The binder covers a surface of helix, strand and loop on subunit S of an Escherichia coli restriction endonuclease, where hydrophobic side chains lie among charged ones. The binder is a nanobody, with three variable loops called CDR1, CDR2 and CDR3.

Target sequence: MSWPMVSIESVAKVITGKTPPKADPNCFGGNIPFITPSELTDSDYLLKPETTLTEKGLATTKLIPKNSILVCCVGSLGKMAIADLPVATNQQINSVIFDDDKIYYRFGFYALKLLKNDLKKIAPSTT

Starting nanobody: QVQLQESGGGLVQAGGSLRLSCAASGNISSNDPMGWYRQAPGKEREFVASILTPDYTNYADSVKGRFTISRDNAKNTVYLQMNSLKPEDTAVYYCAVRLAPTYSRPEPQEYWGQGTQVTVSS

Co-folded model of the target and the binder:
């Protein structure tokens, strides 16, 4: 079986996060969890975030669906977790959204952990 | 592809209550936050309430403690229970949904209902 034969782009979409303008306090303090690398641990799931976004804050970025894989792209590259609810993320996190018709997300999570060296293929082109 | 239909608006005396419903059709899921906005004559549309999950809701300061948002994912329906209504709550109330990205649709999308009139008389 040849795992390296499958590119992540063929079975998933990758969304890079974005931090809302910090100077606008009306973007923060709502109901949308906002994930940074500090919420990614060695466990499979997120820590509860310190920060949330309002709908105004969410409008400046993209919501990430439940069961996506959050991957840190800077510093501690390879830290990752499964989103157990919809979240937003900062720009240091790429979110991997698997094609549900092709890949069960838990399988995708462990496949990504095995292919940690190749995670740069899902990194943003601008980082 | 998504259609939202509000209902439950009407005329009510100050201090009264109304329950708005918003039925969604099309490809939405529990990943897609839903919310209520309102627009009074001569004013900009303003945020009222939103729900992601029962544990993750948000309210405008002007309605906190009086309005409650809830969601029935089996029916693709969001509700707004409006209590202790005031004349300043008079507005057209709009339902909205923001679709989270999926593999097949990586760009977010936003859909709005046509609105339901709420009129609160003194």
């Amino acid at each position: 079986m040849s795992w390296p034969m499958v590119s992540i782009e063929s079975v998933a979409k990758v969304i890079t996060g974005k931090t809302p303008p910090k100077a606008d306090p009306n973007c923060f303090g709502g109901n949308i969890p906002f994930i940074t690398p500090s919420e990614l641990t060695d466990s499979d799931y997120l820590l509860k975030p310190e920060t949330t976004l309002t709908e105004k804050g969410l409008a400046t970025t993209k919501l990430i669906p439940k069961n996506s894989i959050l991957v840190c792209c800077v510093g501690s590259l390879g830290k990752m977790a499964i989103a157990d609810l919809p979240v937003a993320t900062n720009q240091q996190i790429n979110s991997v959204i698997f094609d549900d018709d092709k890949i069960y997300y838990r399988f995708g999570f462990y496949a990504l952990k095995l292919l940690k060296n190749d995670l740069k293929k899902i990194a943003p082109s601008t980082t | 592809q998504v259609q939202l239909q509000e209902s439950g608006g009407g005329l009510v005396q100050a201090g009264g209550s109304l329950r708005l419903s918003c039925a969604a059709s099309g490809n939405i899921s529990s990943n897609d936050p839903m919310g209520w906005y309102r627009q009074a004559p001569g004013k900009e549309r303003e945020f009222v309430a939103s729900i992601l999950t029962p544990d993750y809701t948000n309210y405008a300061d002007s309605v906190k403690g009086r309005f409650t948002i809830s969601r029935d994912n089996a029916k693709n329906t969001v509700y707004l229970q409006m209590n202790s209504l005031k004349p300043e709550d008079t507005a057209v109330y709009y339902c909205a949904v923001r679709l989270a990205p999926t593999y097949s649709r990586p760009e977010p999308q936003e859909y709005w209902g046509q609105g339901t009139q709420v009129t609160v008389s003194s």

Residues are numbered sequentially along each chain, without an antibody numbering scheme. All structures and binding changes here are computed, not measured. Each design makes substitutions in the nanobody and is compared with the parent sequence, the best one so far.

If the starting nanobody acquires S104R + P106T, which direction would binding move?

Prediction: Upward, most likely. In CDR3, Ser104 has no steady partner, whereas arginine forms salt bridges with the target's Asp99 and Asp101. Pro106 only grazes the target, while threonine rests against its Lys13. Either could supply the gain, and both enter the parent sequence.

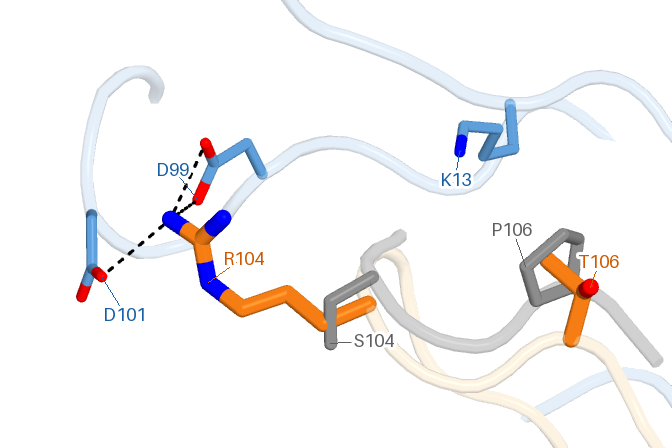
S104R + P106T near the target's Lys13, Asp99 and Asp101, with old side chains gray, new ones orange and target residues blue. Throughout, dashed lines are the polar contacts of just the one model drawn; the discussion ignores those that don't recur across predictions.

Is Y103K + R104H likely to make the binder stickier toward the target?

Prediction: No, likely far less sticky. In the parent, Tyr103 of CDR3 lies against the target's Val11, Ala12, Lys13, Phe98 and Asp99 and hydrogen-bonds to the backbone of its Ser10. The design cannot be placed reliably on the target. Trading that ring for a charge may be costly, though the arginine is removed too.

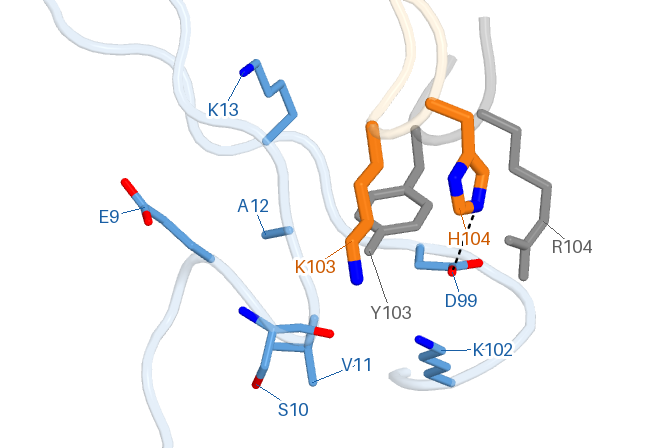
Y103K + R104H near the target's Val11, Lys13 and Asp99.

What happens to affinity when N31D + R98Y is introduced?

Prediction: Affinity rises. In CDR1, Asp31 keeps the asparagine's contact with the target's Pro86 and adds Lys66, a plausible neighbour for an acid. In CDR3, Tyr98 gives up the arginine's salt bridge to the target's Glu55 but touches Leu63 as well as Leu58, nonpolar partners that suit a ring. Both substitutions carry forward, with the credit unresolved.

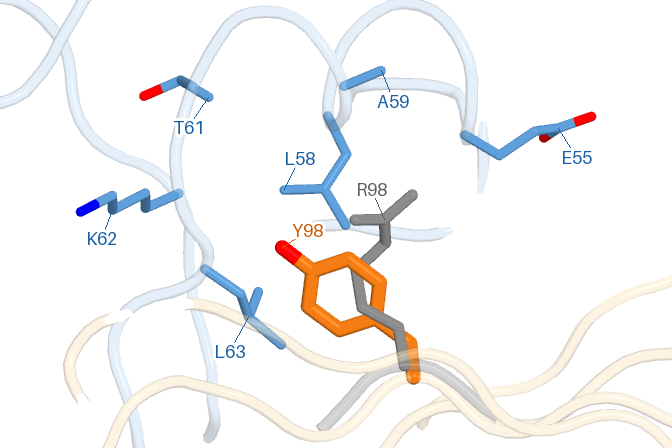
R98Y beside the target's Glu55, Leu58 and Leu63.

Suppose the parent sequence acquires L52V + Y103P. Which way would binding move?

Prediction: Sharply downward, most likely. The parent's Leu52, in CDR2, rests on the target's Pro33 and Pro86, and valine has less reach. Proline at binder position 103 removes the ring and constrains the backbone, which in the parent hydrogen-bonds to the target's Lys13. No dependable binding arrangement emerges, so neither substitution can be singled out.

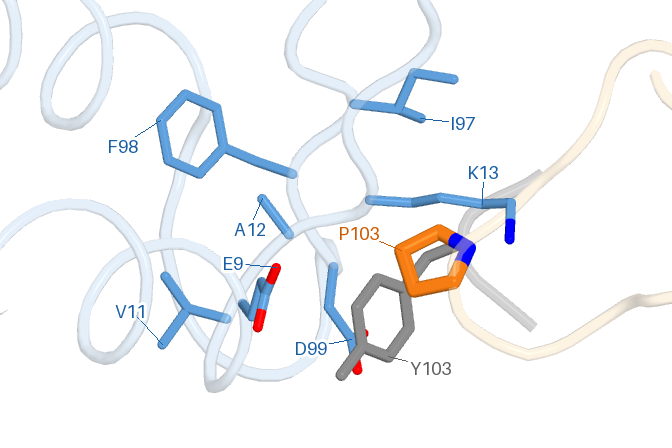
Y103P beside the target's Val11, Lys13 and Phe98.

Is P101N + Y103W likely to make the binder stickier?

Prediction: No, likely less sticky. In CDR3, Asn101 keeps the proline's contacts with the target's Ile15 and Lys62 and adds a backbone hydrogen bond to Leu63. Trp103 hydrogen-bonds to the target's Asp99 but loses Phe98 and the bond to Ser10. The binder's Glu107 also loses its salt bridge to the target's Lys62, so the larger ring may be displacing the loop.

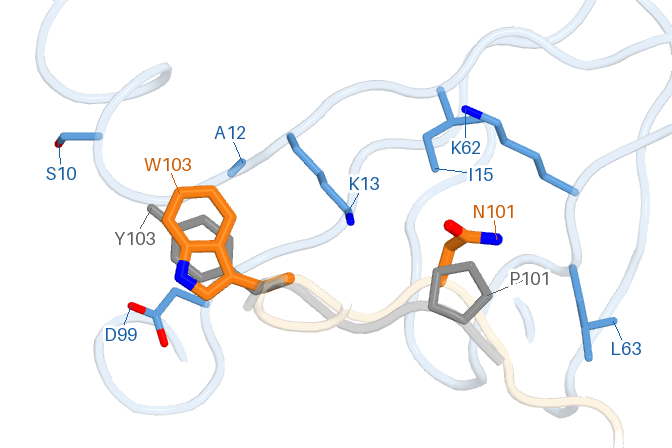
P101N + Y103W near the target's Lys13, Lys62, Leu63 and Asp99.

What happens to affinity with L52V + T53H?

Prediction: Affinity falls steeply. Val52 touches the target's Leu85 in place of Pro33 and Pro86, and the binder's Tyr56 slips off the target's Asn31 and Pro33. Binder position 53 scarcely reaches the target with either side chain. Shortening Leu52 therefore seems the likelier cause, perhaps by unsettling CDR2.

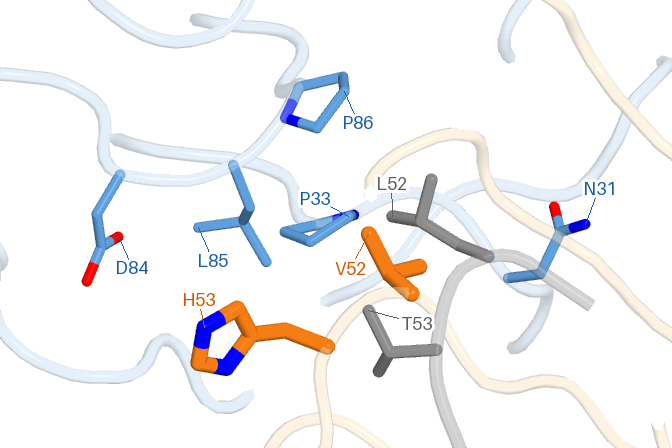
L52V + T53H near the target's Pro33, Leu85 and Pro86.

Were the parent sequence to acquire N58S + Y103R, where would binding go?

Prediction: Far downward, most likely. The parent's Asn58, in CDR2, lies against the target's Gly30 and Asn31. Serine shortens that side chain, while arginine replaces the Tyr103 ring with a positive charge near the target's Lys13. Either could hurt, but the design's placement is too uncertain to show how.

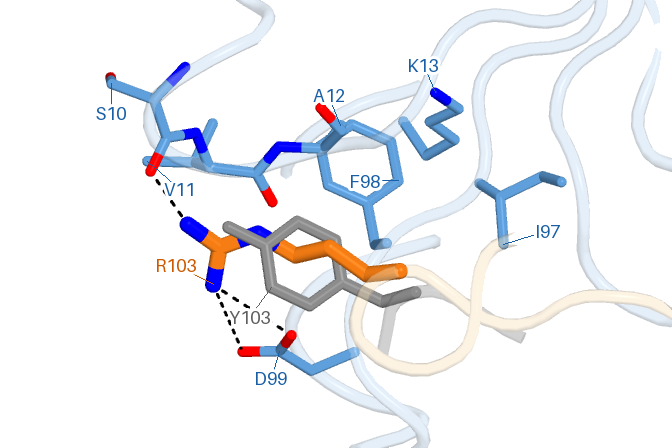
Y103R beside the target's Val11, Lys13 and Asp99.

Is P33L + P101V likely to make the binder stickier?

Prediction: Yes, likely stickier. In CDR1, Pro33 touches the target's Leu63, whereas leucine meets Leu58. Val101 stays against the target's Lys62, leaves Ile15 and forms a backbone hydrogen bond with Leu63, plausibly using the amide hydrogen that proline lacks. The binder's Asp31 also gains a bond to the backbone of the target's Lys66. The pair joins the parent sequence, their separate effects unknown.

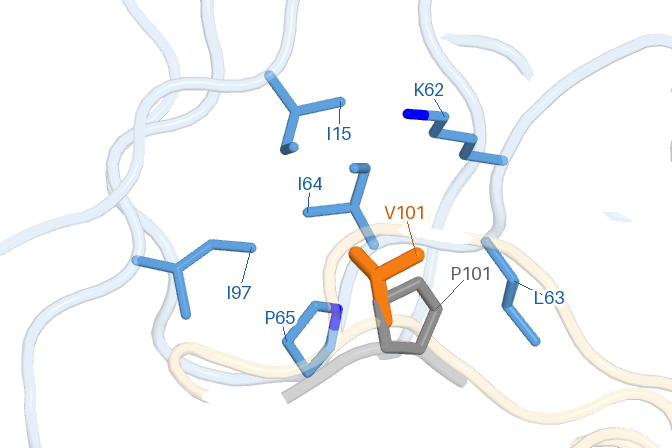
P101V beside the target's Ile15, Lys62 and Leu63.

What happens to affinity when T53H + Y56F is introduced?

Prediction: Affinity holds steady. In CDR2, Phe56 covers the target's Pro33 and Leu85 as tyrosine does, suggesting that the hydroxyl is dispensable. His53 remains at the fringe, and its tolerance here adds to the suspicion on L52V in the earlier pairing. The parent is retained.

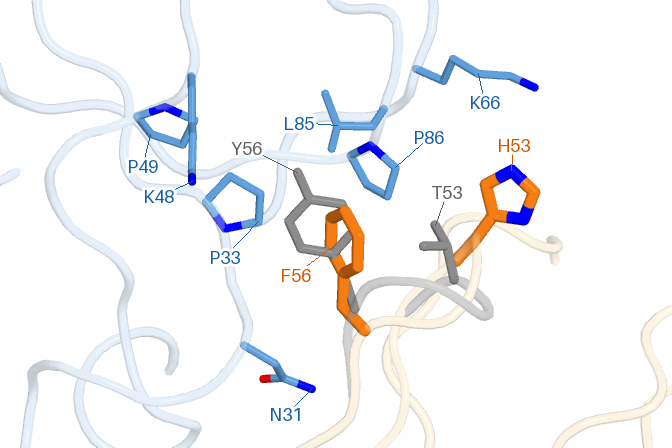
T53H + Y56F near the target's Pro33, Leu85 and Pro86.

If the parent sequence acquires Y103F + R104L, which direction would binding move?

Prediction: Probably nowhere; it stays flat. Phe103 touches the same target residues as tyrosine. Leu104 gives up the salt bridges to the target's Asp99 and Asp101 and finds no lasting partner. Those bridges appear dispensable here, perhaps because water competes for the charges.

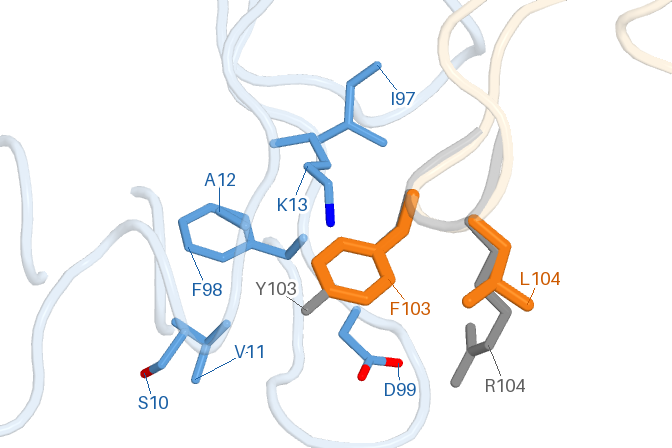
Y103F + R104L near the target's Val11, Phe98 and Asp99.

Is Y56L + N58K likely to make the binder stickier?

Prediction: No, likely unchanged. Leu56 keeps the target's Pro33 but lets go of Leu85. Lys58 trades the asparagine's hydrogen bond to the target's Glu55 for one to the backbone of Gly29. This part of CDR2 seems able to exchange contacts at little net cost.

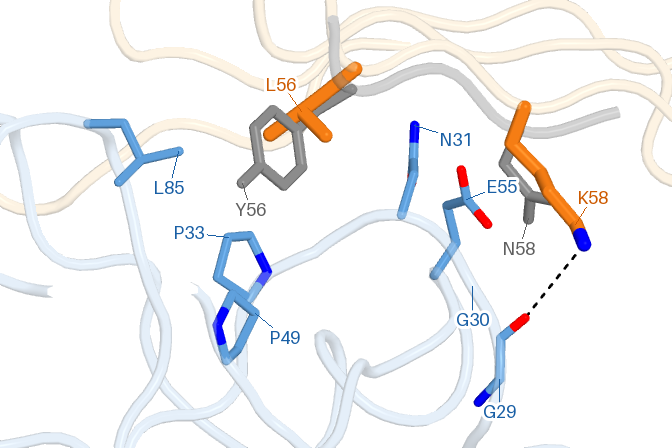
Y56L + N58K near the target's Gly29, Pro33 and Glu55.

What happens to affinity with A100W + R104K?

Prediction: Affinity drops sharply. Ala100, in CDR3, sits against the target's Leu63 and Pro65. Tryptophan reaches on to Pro86, while the binder's Asp31 loses its hold on the target's Pro65 and Lys66. Lys104 keeps only the bridge to the target's Asp101. Since a design lacking both bridges holds steady, crowding by tryptophan is the likelier explanation.

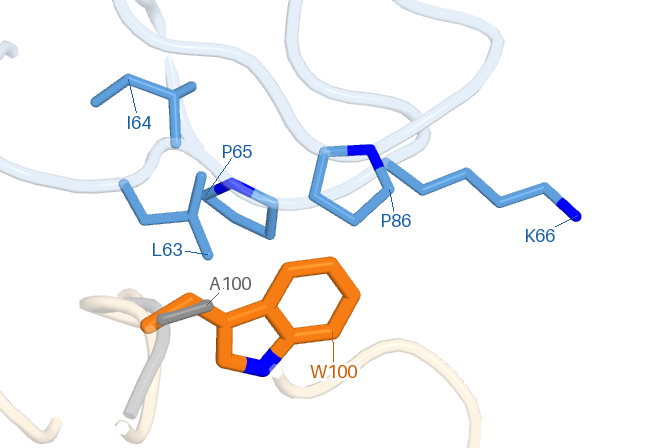
A100W beside the target's Leu63, Pro65 and Pro86.

Suppose the parent sequence acquires Y103I + R104L. Which way would binding move?

Prediction: Probably neither way. Ile103 retains the target's Ala12, Lys13 and Asp99 but loses Val11 and Phe98, and Leu104 again has no stable contact. A hydrophobic side chain apparently can serve at binder position 103 without being aromatic.

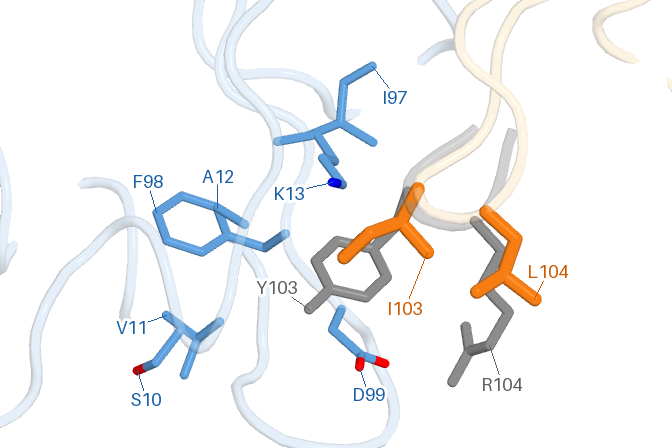
Y103I + R104L near the target's Ala12, Lys13 and Asp99.

Is L33H + T106I likely to make the binder stickier?

Prediction: No, likely about the same. His33 keeps the leucine's contact with the target's Leu58 and adds Ile32 and Glu55. Ile106, like threonine, touches the target's Lys13 and Ile15 and bonds through its backbone to Lys62, so the hydroxyl seems unnecessary. The binder's Glu107 loses its salt bridge with no evident net penalty.

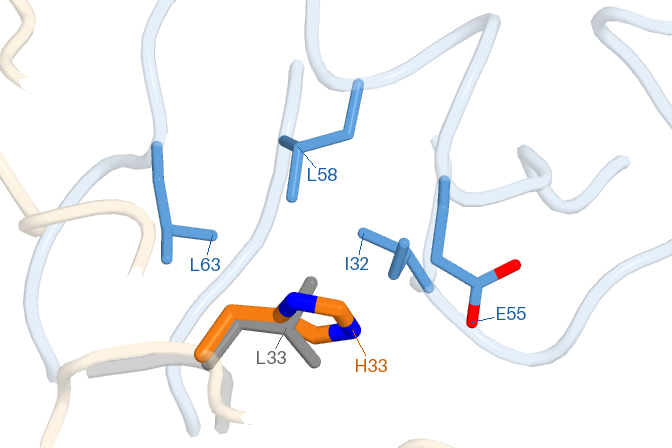
L33H beside the target's Ile32, Glu55 and Leu58.

What happens to affinity when Y98R + V101A is introduced?

Prediction: Affinity stays level. Arg98 loses the tyrosine's contacts with the target's Ala59 and Leu63 but still hydrogen-bonds to the backbone of Leu58 and Thr61. Ala101 leaves the target's Lys62 yet keeps the backbone bond to Leu63. The preserved bonds may matter more than the lost packing.

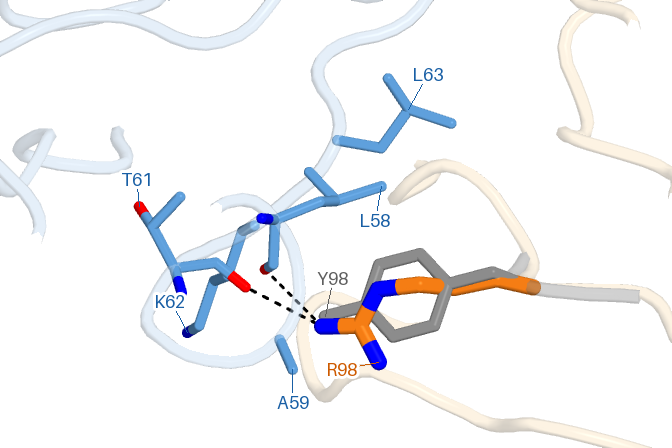
Y98R beside the target's Leu58, Thr61 and Leu63.

Were the parent sequence to acquire D32F + V101F, where would binding go?

Prediction: Downward, most likely. Binder position 32, in CDR1, only brushes the target's Leu63 either way. Phe101 keeps the valine's contacts and adds the target's Ile15. However, the binder's Asp31 stops resting on the target's Lys66, and its Tyr98 loses the bond to the target's Leu58. Either new ring may be nudging its neighbours out of place.

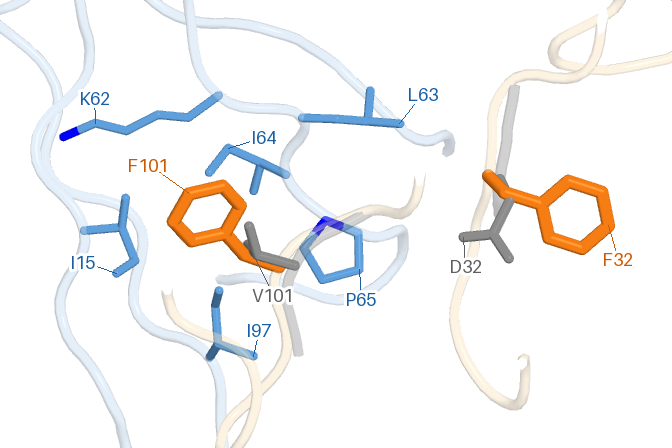
D32F + V101F near the target's Ile15, Lys62 and Leu63.

Is L33S + Y56F likely to make the binder stickier?

Prediction: No, likely unchanged. Ser33 exchanges contact with the target's Leu58 for a hydrogen bond to Glu55, while the binder's Asn58 loses its own bond to that glutamate. Phe56 preserves the tyrosine's packing on the target's Asn31, Pro33 and Leu85. The trades appear to balance.

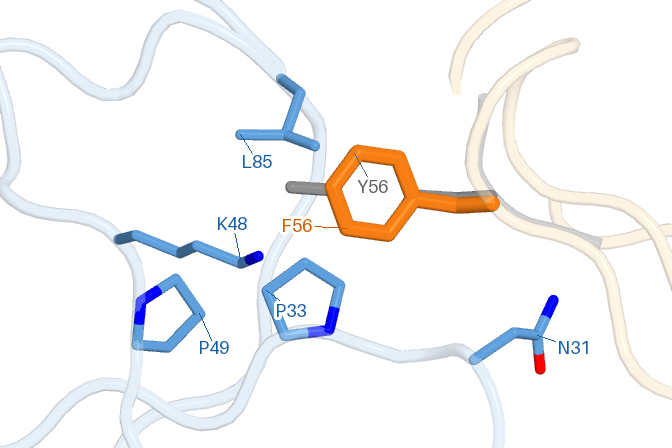
Y56F beside the target's Asn31, Pro33 and Leu85.

What happens to affinity with L99D + Y103R?

Prediction: Affinity falls. Arg103 forms a salt bridge with the target's Asp99 and a hydrogen bond to the backbone of Ser10, but loses Phe98. The binder's Arg104 also loses its bridge to the target's Asp101. A charge seems a poor replacement for the ring, although the new aspartate in CDR3, which hardly meets the target, could affect the loop's shape.

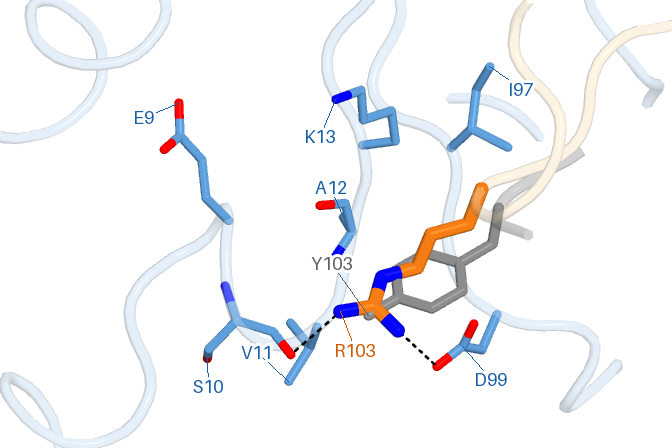
Y103R beside the target's Ser10, Lys13 and Asp99.

Which design comes out best overall?

Prediction: The one carrying N31D + P33L + R98Y + P101V + S104R + P106T. Its modelled interface is confident, and it is expected to bind far better than the starting nanobody.

Final sequence: QVQLQESGGGLVQAGGSLRLSCAASGNISSDDLMGWYRQAPGKEREFVASILTPDYTNYADSVKGRFTISRDNAKNTVYLQMNSLKPEDTAVYYCAVYLAVTYRRTEPQEYWGQGTQVTVSS

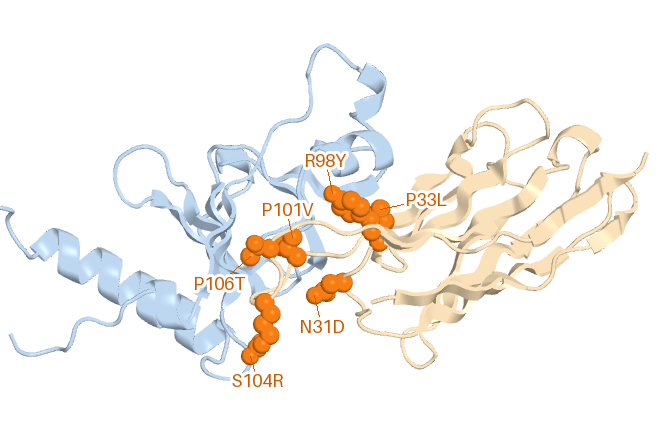
The final complex, with the target pale blue, the binder pale orange and side chains that differ from the start as orange spheres.

What does this target want from a binder?

The predictions favor an interface carried largely by CDR3, though every inference rests on paired substitutions. Binder position 103 suits tyrosine, phenylalanine or isoleucine against the target's Ala12, Lys13 and Asp99. Position 100 appears best kept small, as alanine against the target's Leu63 and Pro65. At binder position 101, valine or alanine allows a backbone bond to the target's Leu63, while tyrosine or arginine at 98 bonds to the backbone of the target's Leu58 and Thr61.

In the other loops, the predictions favor Leu52 against the target's Leu63 and Pro86, Asp31 beside the target's Lys66, and a hydrophobic residue at 56 over the target's Pro33. Binder positions 33, 53, 104 and 106 look more permissive.

The substitutions to avoid are those seen only in designs predicted to bind worse, chiefly valine at binder position 52, tryptophan at 100, and lysine, arginine or proline at 103. Tryptophan at 103 and asparagine or phenylalanine at 101 also warrant caution. An added contact or salt bridge does not by itself improve predicted binding, especially when neighbouring residues lose theirs.